Nanobody variants against the molybdopterin synthase sulfur carrier subunit

Target, the bacterial molybdopterin synthase sulfur carrier subunit: MKITVKLFATLREGRGKIIEMECKEGKKIREILHDLKIEEKEVAILLKNGISSKMDVVPSCGDYLSIFPPVGGG

Starting nanobody binder, numbered sequentially: DVQLVESGGGLVQPGGSLRLSCAASGFTFSSYALGWFRQAPGKEREFIGSISSDGDTKLYAVSEKGRFTISRDNSKNTLYLQMNSLRPEDTAVYYCAALRHSAMINAAYWGQGTLVTVSS

Modelled complex:
Amino acid sequence: MKITVKLFATLREGRGKIIEMECKEGKKIREILHDLKIEEKEVAILLKNGISSKMDVVPSCGDYLSIFPPVGGG
Amino acid sequence: DVQLVESGGGLVQPGGSLRLSCAASGFTFSSYALGWFRQAPGKEREFIGSISSDGDTKLYAVSEKGRFTISRDNSKNTLYLQMNSLRPEDTAVYYCAALRHSAMINAAYWGQGTLVTVSS
Repeated sequence: MKITVKLFATLREGRGKIIEMECKEGKKIREILHDLKIEEKEVAILLKNGISSKMDVVPSCGDYLSIFPPVGGG
Repeated sequence: DVQLVESGGGLVQPGGSLRLSCAASGFTFSSYALGWFRQAPGKEREFIGSISSDGDTKLYAVSEKGRFTISRDNSKNTLYLQMNSLRPEDTAVYYCAALRHSAMINAAYWGQGTLVTVSS
């Protein structure tokens, strides 16, 4: 499974702005966050292809995730 | 002594391919994620991609989309980077690195680098 992950604000530190991830199929977004060392509490907004999504969703190949941290958590 | 030694760099024409290797010694290779980085003259070192210790998860900088493939062979303590469709902007010194986690760009160990020149 190949997906694109765009990270915003503080989530980019020590990682990158936009990452292509290749991993096993069937991973939930929660598991993808774990693979990226992103804690669930660090995520305020999660978009899949521009549409709000839940962490229990399993993305499809080619999906584009956007992950935003809480504002002012700094 | 920990060593990471890159090889396979050289001169290649635009559109060409190269395969880089990184031979590792002096540490438990199979317990580390590994990464490829590059540094062009006058620029900061740039993350290319990483591979988890078991090889199941690969991350790539999106700018390399589909052109580069990372692999590893834990039985040979070797990391590979297959580069296809090379462009002049790919000219850089390429470094391998041992990472504590594939998602983090802070390296525990660095290689010395191998030069890749893409020129017509």

All structures and binding outcomes here are computed, not measured.

Binder Ile105, in CDR3, lies against target Gly14 and shares a backbone hydrogen bond with it. How does p.Ile105Thr change affinity?

Prediction: Probably leaves it unchanged, so the starting design remains the baseline. Threonine keeps both contacts and adds a hydrogen bond to the Gly14 backbone, perhaps offsetting its smaller nonpolar surface.

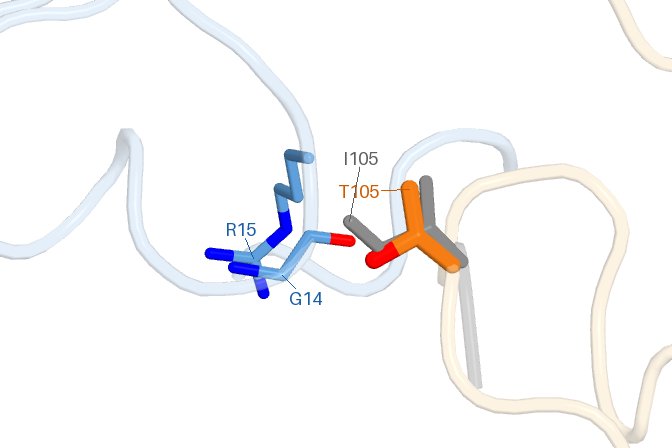
The p.Ile105Thr site, with the old side chain gray, the new one orange, and target Gly14 and Arg15 blue. The close-ups each come from a single predicted structure, whose polar contacts are dashed; the text follows the consensus of the predictions, so the two can differ.

Binder Leu59, in CDR2, touches target Ile19, Met21 and Leu36, while CDR3's His101 and Ile105 meet target Lys37 and Gly14, respectively. What do p.Leu59Asp, p.His101Tyr and p.Ile105Glu together do to affinity?

Prediction: They lower it, and the baseline stays. No reliable pose emerges. Placing a charge against a hydrophobic patch may be costly, but no substitution can be singled out.

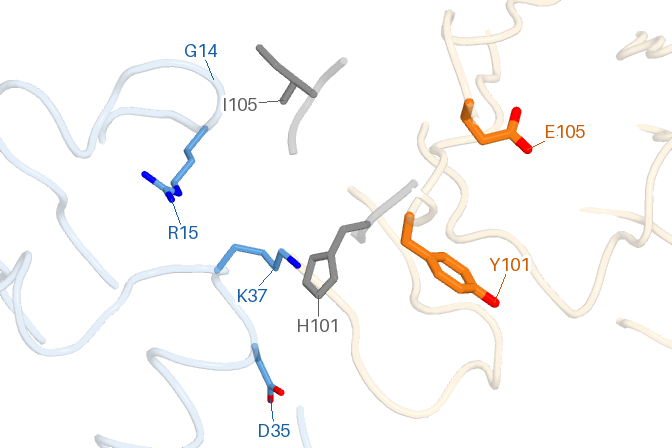
Substitutions p.His101Tyr and p.Ile105Glu, overlaid on the baseline pose, near target Gly14, Arg15, Asp35 and Lys37.

Binder Lys58 pairs its backbone with target Glu22, Leu59 covers the target's hydrophobic patch, and Ile105 meets target Gly14. Is a variant with p.Lys58Asn, p.Leu59Ser and p.Ile105Met better, worse or equivalent?

Prediction: A worse binder, which is set aside. Its contacts are uncertain, though a small, polar serine may cover the patch poorly.

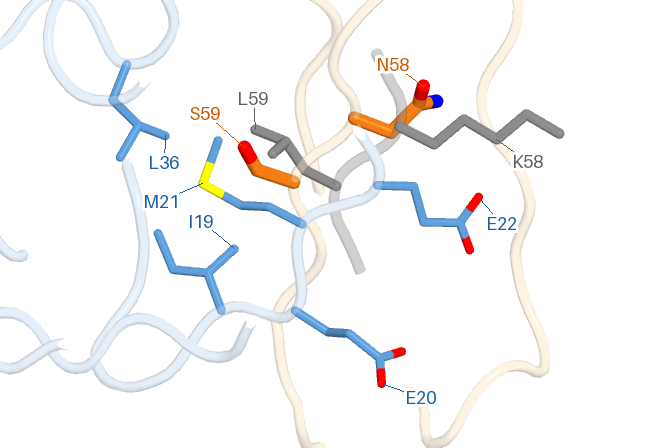
Substitutions p.Leu59Ser and p.Lys58Asn near target Ile19, Met21, Glu22 and Leu36.

At those same positions, facing target Glu22, the patch and Gly14, does combining p.Lys58His, p.Leu59Val and p.Ile105Ala reduce affinity?

Prediction: Yes, and the baseline holds. The variant cannot be placed with confidence. Valine and alanine are nonpolar but may lack reach, and the histidine could also contribute.

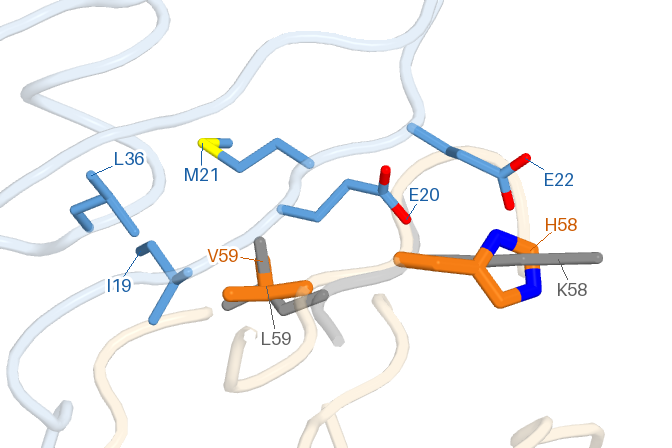
Substitutions p.Leu59Val and p.Lys58His near target Ile19, Met21, Glu22 and Leu36.

Binder Ala103, in CDR3, rests on target Leu36. How does p.Ala103Trp change affinity?

Prediction: Probably lowers it, so alanine stays. There is no dependable pose to inspect, but the bulky indole may be hard to fit without disturbing its neighbors.

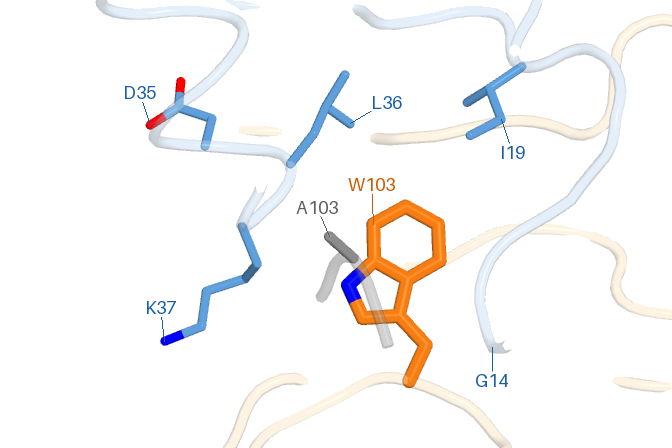
Substitution p.Ala103Trp, overlaid on the baseline pose, near target Ile19, Asp35 and Leu36.

Binder His101 leans on target Lys37. What does p.His101Lys do to affinity?

Prediction: Leaves it about the same, and histidine is retained. The new lysine only grazes Lys37. Binder Lys58 stops packing against target Glu22, and binder Met104 replaces Ala103 against target Leu36, so the shifts may roughly balance.

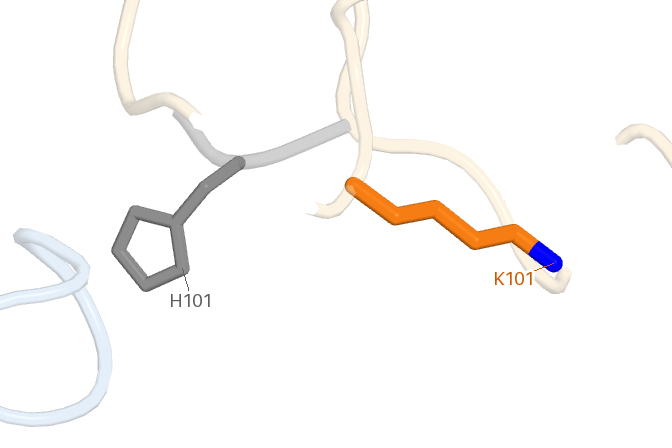
Substitution p.His101Lys, with the old binder overlaid on the new pose.

Binder Thr57, in CDR2, touches target Met21, while Lys58 and Ile105 bond to the target backbone at Glu22 and Gly14. Is a variant with p.Thr57Met, p.Lys58His and p.Ile105Glu better, worse or equivalent?

Prediction: A worse binder, leaving the baseline in place. Its position on the target is too uncertain for contacts to explain the loss.

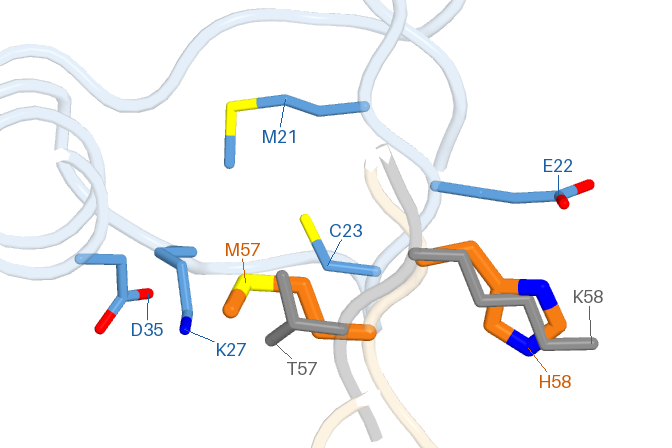
Substitutions p.Thr57Met and p.Lys58His near target Met21, Glu22, Cys23 and Lys27.

Binder Ile105 still sits against target Gly14. Does p.Ile105Leu reduce affinity?

Prediction: No, it raises it, and this variant becomes the baseline. Leucine keeps the Gly14 packing and backbone bond and also reaches target Arg15. Moving the branch point outward probably suits this target loop.

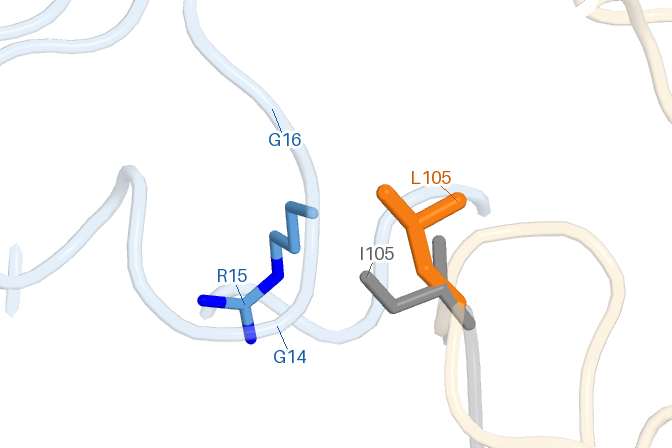
Substitution p.Ile105Leu beside target Gly14, Arg15 and Gly16.

In this baseline, binder Met104 in CDR3 lies against target Arg15. How does p.Met104Asn change affinity?

Prediction: Probably lowers it, so methionine is kept. Asparagine merely brushes target Gly14, suggesting that a shorter, polar side chain cannot replace the packing against Arg15.

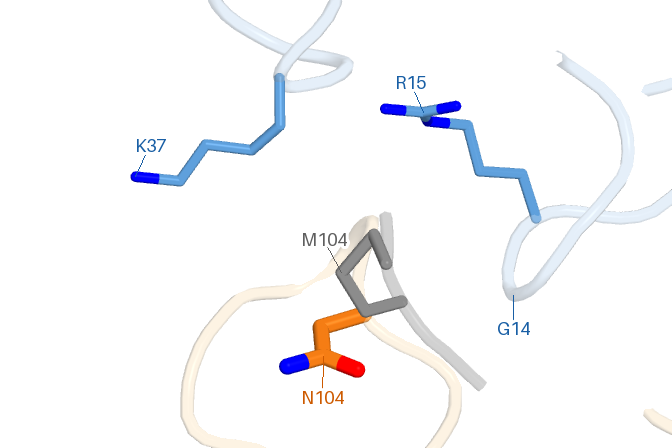
Substitution p.Met104Asn near target Gly14, Arg15 and Lys37.

Binder Leu59 contacts target Ile19, Met21 and Leu36. What does p.Leu59Phe do to affinity?

Prediction: Raises it, and Phe59 joins Leu105 in the baseline. The ring touches the same residues and may fill the space between the target's strand and helix more fully in this setting.

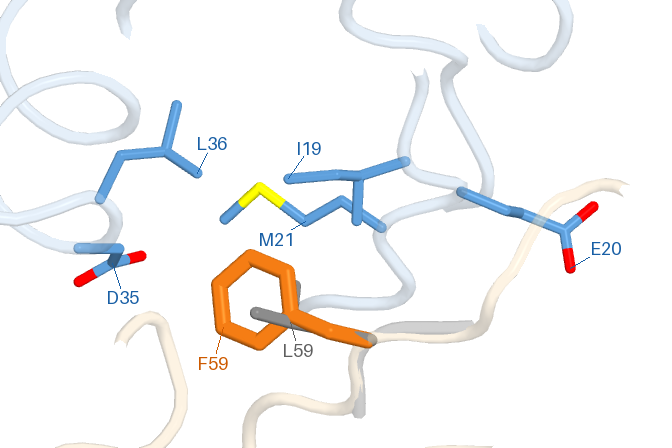
Substitution p.Leu59Phe beside target Ile19, Met21 and Leu36.

Binder Phe59 now occupies that patch, while Leu99 and Ser102 in CDR3 have no consistent target contact. Is a variant with p.Phe59Leu, p.Leu99Asp and p.Ser102Ile better, worse or equivalent?

Prediction: A far better binder, and all three substitutions enter the baseline. Ile102 meets target Asp35, Leu59 covers the patch, and Asp99 finds no steady partner. Binder Thr57 gains contact with target Cys23 and a hydrogen bond to target Lys27, and binder Tyr60 settles against target Glu22. Meanwhile, binder Met104 leaves target Gly14 and Arg15, and Leu105 loses its backbone bond. The interface appears to reseat favorably, though no single substitution can take the credit.

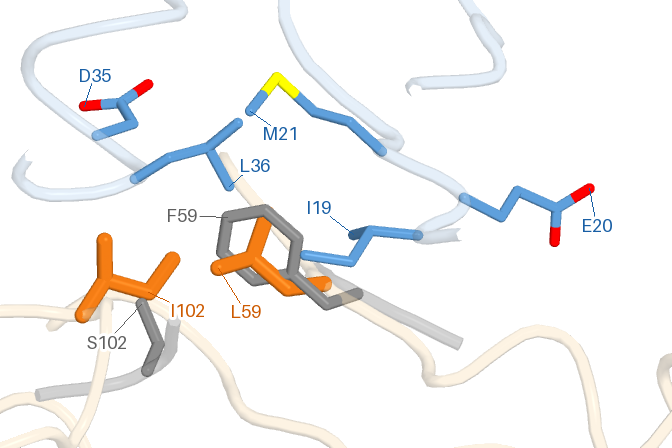
Substitutions p.Phe59Leu and p.Ser102Ile near target Ile19, Met21, Asp35 and Leu36.

Binder Leu105 now touches target Gly14, Arg15 and Lys37. Does p.Leu105Phe reduce affinity?

Prediction: Yes, so leucine stays. Phenylalanine keeps those partners, but binder Ala103 loses contact with target Leu36. The larger ring may nudge CDR3 out of position.

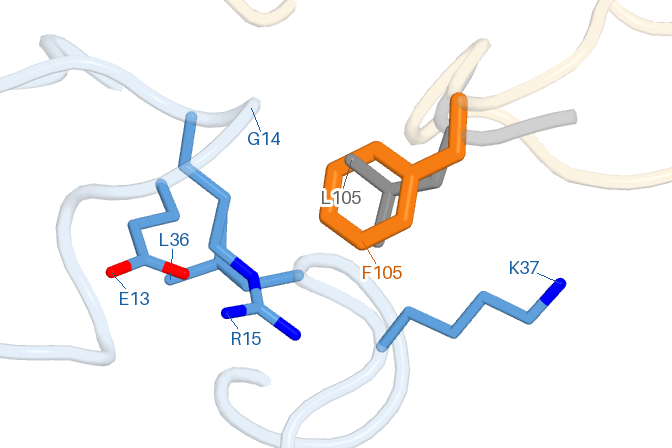
Substitution p.Leu105Phe near target Gly14, Arg15, Leu36 and Lys37.

Binder Leu59 again rests on target Ile19, Met21 and Leu36. How does p.Leu59Phe change affinity in the current baseline?

Prediction: Probably lowers it, and leucine is retained. The ring adds target Asp35 to its contacts and binder Thr57 reaches target Met21, but binder Val62 loses target Ile19. Since the same substitution helps earlier, the preferred size here likely depends on how the rest of the binder sits.

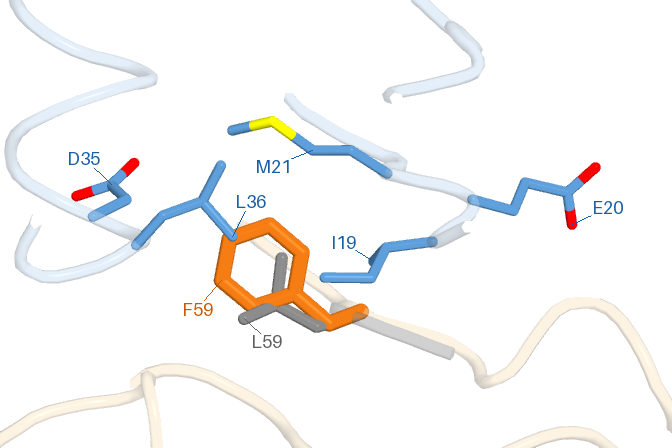
Substitution p.Leu59Phe beside target Ile19, Met21, Asp35 and Leu36.

Binder His101 hydrogen-bonds to the backbone of target His34 and touches target Asp35 and Lys37. Binder Lys58 pairs with target Glu22, and Ala103 meets target Leu36. What do p.Lys58His, p.His101Asp and p.Ala103Trp together do to affinity?

Prediction: They lower it sharply, and none is kept. His58 adds packing and a hydrogen bond with Glu22, while Trp103 touches target Leu7, Arg15, Ile19 and Leu36 and bonds to the Leu36 backbone. However, Asp101 only skims Lys37, binder Thr57 trades target Cys23 and Lys27 for Met21, and binder Leu59 loses Ile19. These losses probably outweigh the gains.

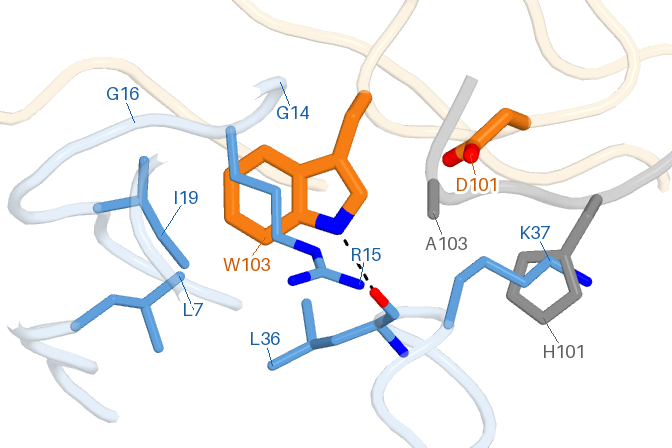
Substitutions p.Ala103Trp and p.His101Asp near target Leu7, Arg15, Ile19, Leu36 and Lys37.

Binder Asp56, in CDR2, forms a salt bridge with target Lys24. Binder His101 engages the end of the target helix, and Leu105 meets target Gly14, Arg15 and Lys37. Is a variant with p.Asp56Ile, p.His101Leu and p.Leu105Ile better, worse or equivalent?

Prediction: A far worse binder, so the baseline stands. Ile56 touches Lys24 without a salt bridge, Leu101 retains only Lys37, and Ile105 keeps leucine's partners. Binder Ala103 gains a backbone bond with target Asp35, but Thr57 loses its bond to target Lys27 and Tyr60 leaves target Glu22. Lost polar interactions may be responsible, though the effects cannot be separated.

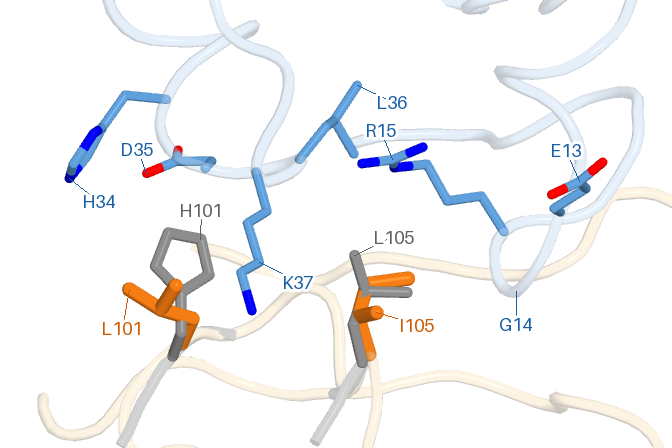
Substitutions p.Leu105Ile and p.His101Leu near target Gly14, Arg15, His34, Asp35 and Lys37.

Binder Asp56 both packs against target Lys24 and pairs with its charge. Does p.Asp56Phe reduce affinity?

Prediction: No, it leaves it about as is, and aspartate stays. Phenylalanine lies against Lys24 without the salt bridge, suggesting that the charge pair adds little or that the ring's packing compensates.

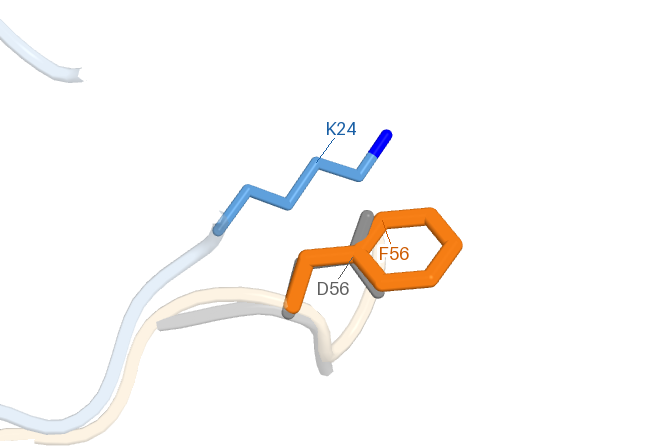
Substitution p.Asp56Phe beside target Lys24.

The best design overall carries p.Leu99Asp, p.Ser102Ile and p.Ile105Leu, has a confidently modelled interface, and is predicted to bind far better than the start: DVQLVESGGGLVQPGGSLRLSCAASGFTFSSYALGWFRQAPGKEREFIGSISSDGDTKLYAVSEKGRFTISRDNSKNTLYLQMNSLRPEDTAVYYCAADRHIAMLNAAYWGQGTLVTVSS

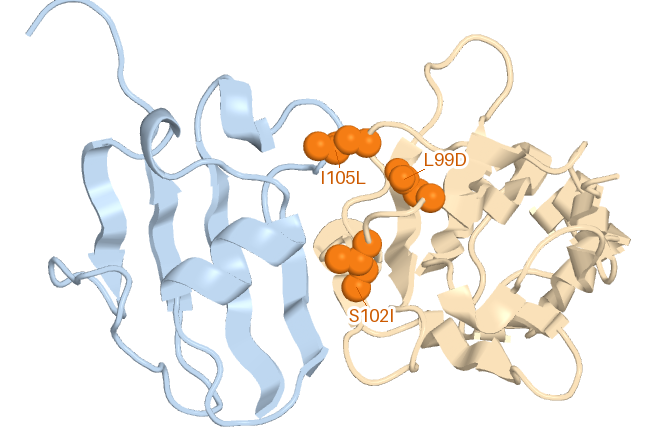
The final complex, with the target pale blue, the binder pale orange, and side chains that differ from the start as orange spheres.

Against this target, the predictions favor backbone pairing from binder Lys58 and framework residues Tyr60 and Val62 to the target strand at Glu22, Glu20 and Ile18. They favor a hydrophobic residue at binder position 59 over target Ile19, Met21 and Leu36, with leucine preferred alongside the final CDR3. Binder Thr57 supplies a hydrogen bond to target Lys27, while position 56 accepts either aspartate or phenylalanine.

In CDR3, the favored arrangement has His101 bonding to the target helix, a small Ala103 against target Leu36, and Leu105 against target Gly14, Arg15 and Lys37. Asp99 and Ile102 are supported only as a pair. The predictions argue against bulky aromatics at binder positions 103 and 105, asparagine at 104 where methionine meets target Arg15, and, less certainly because they come with other substitutions, small or charged residues at 59 and replacements that break the His101 hydrogen bond.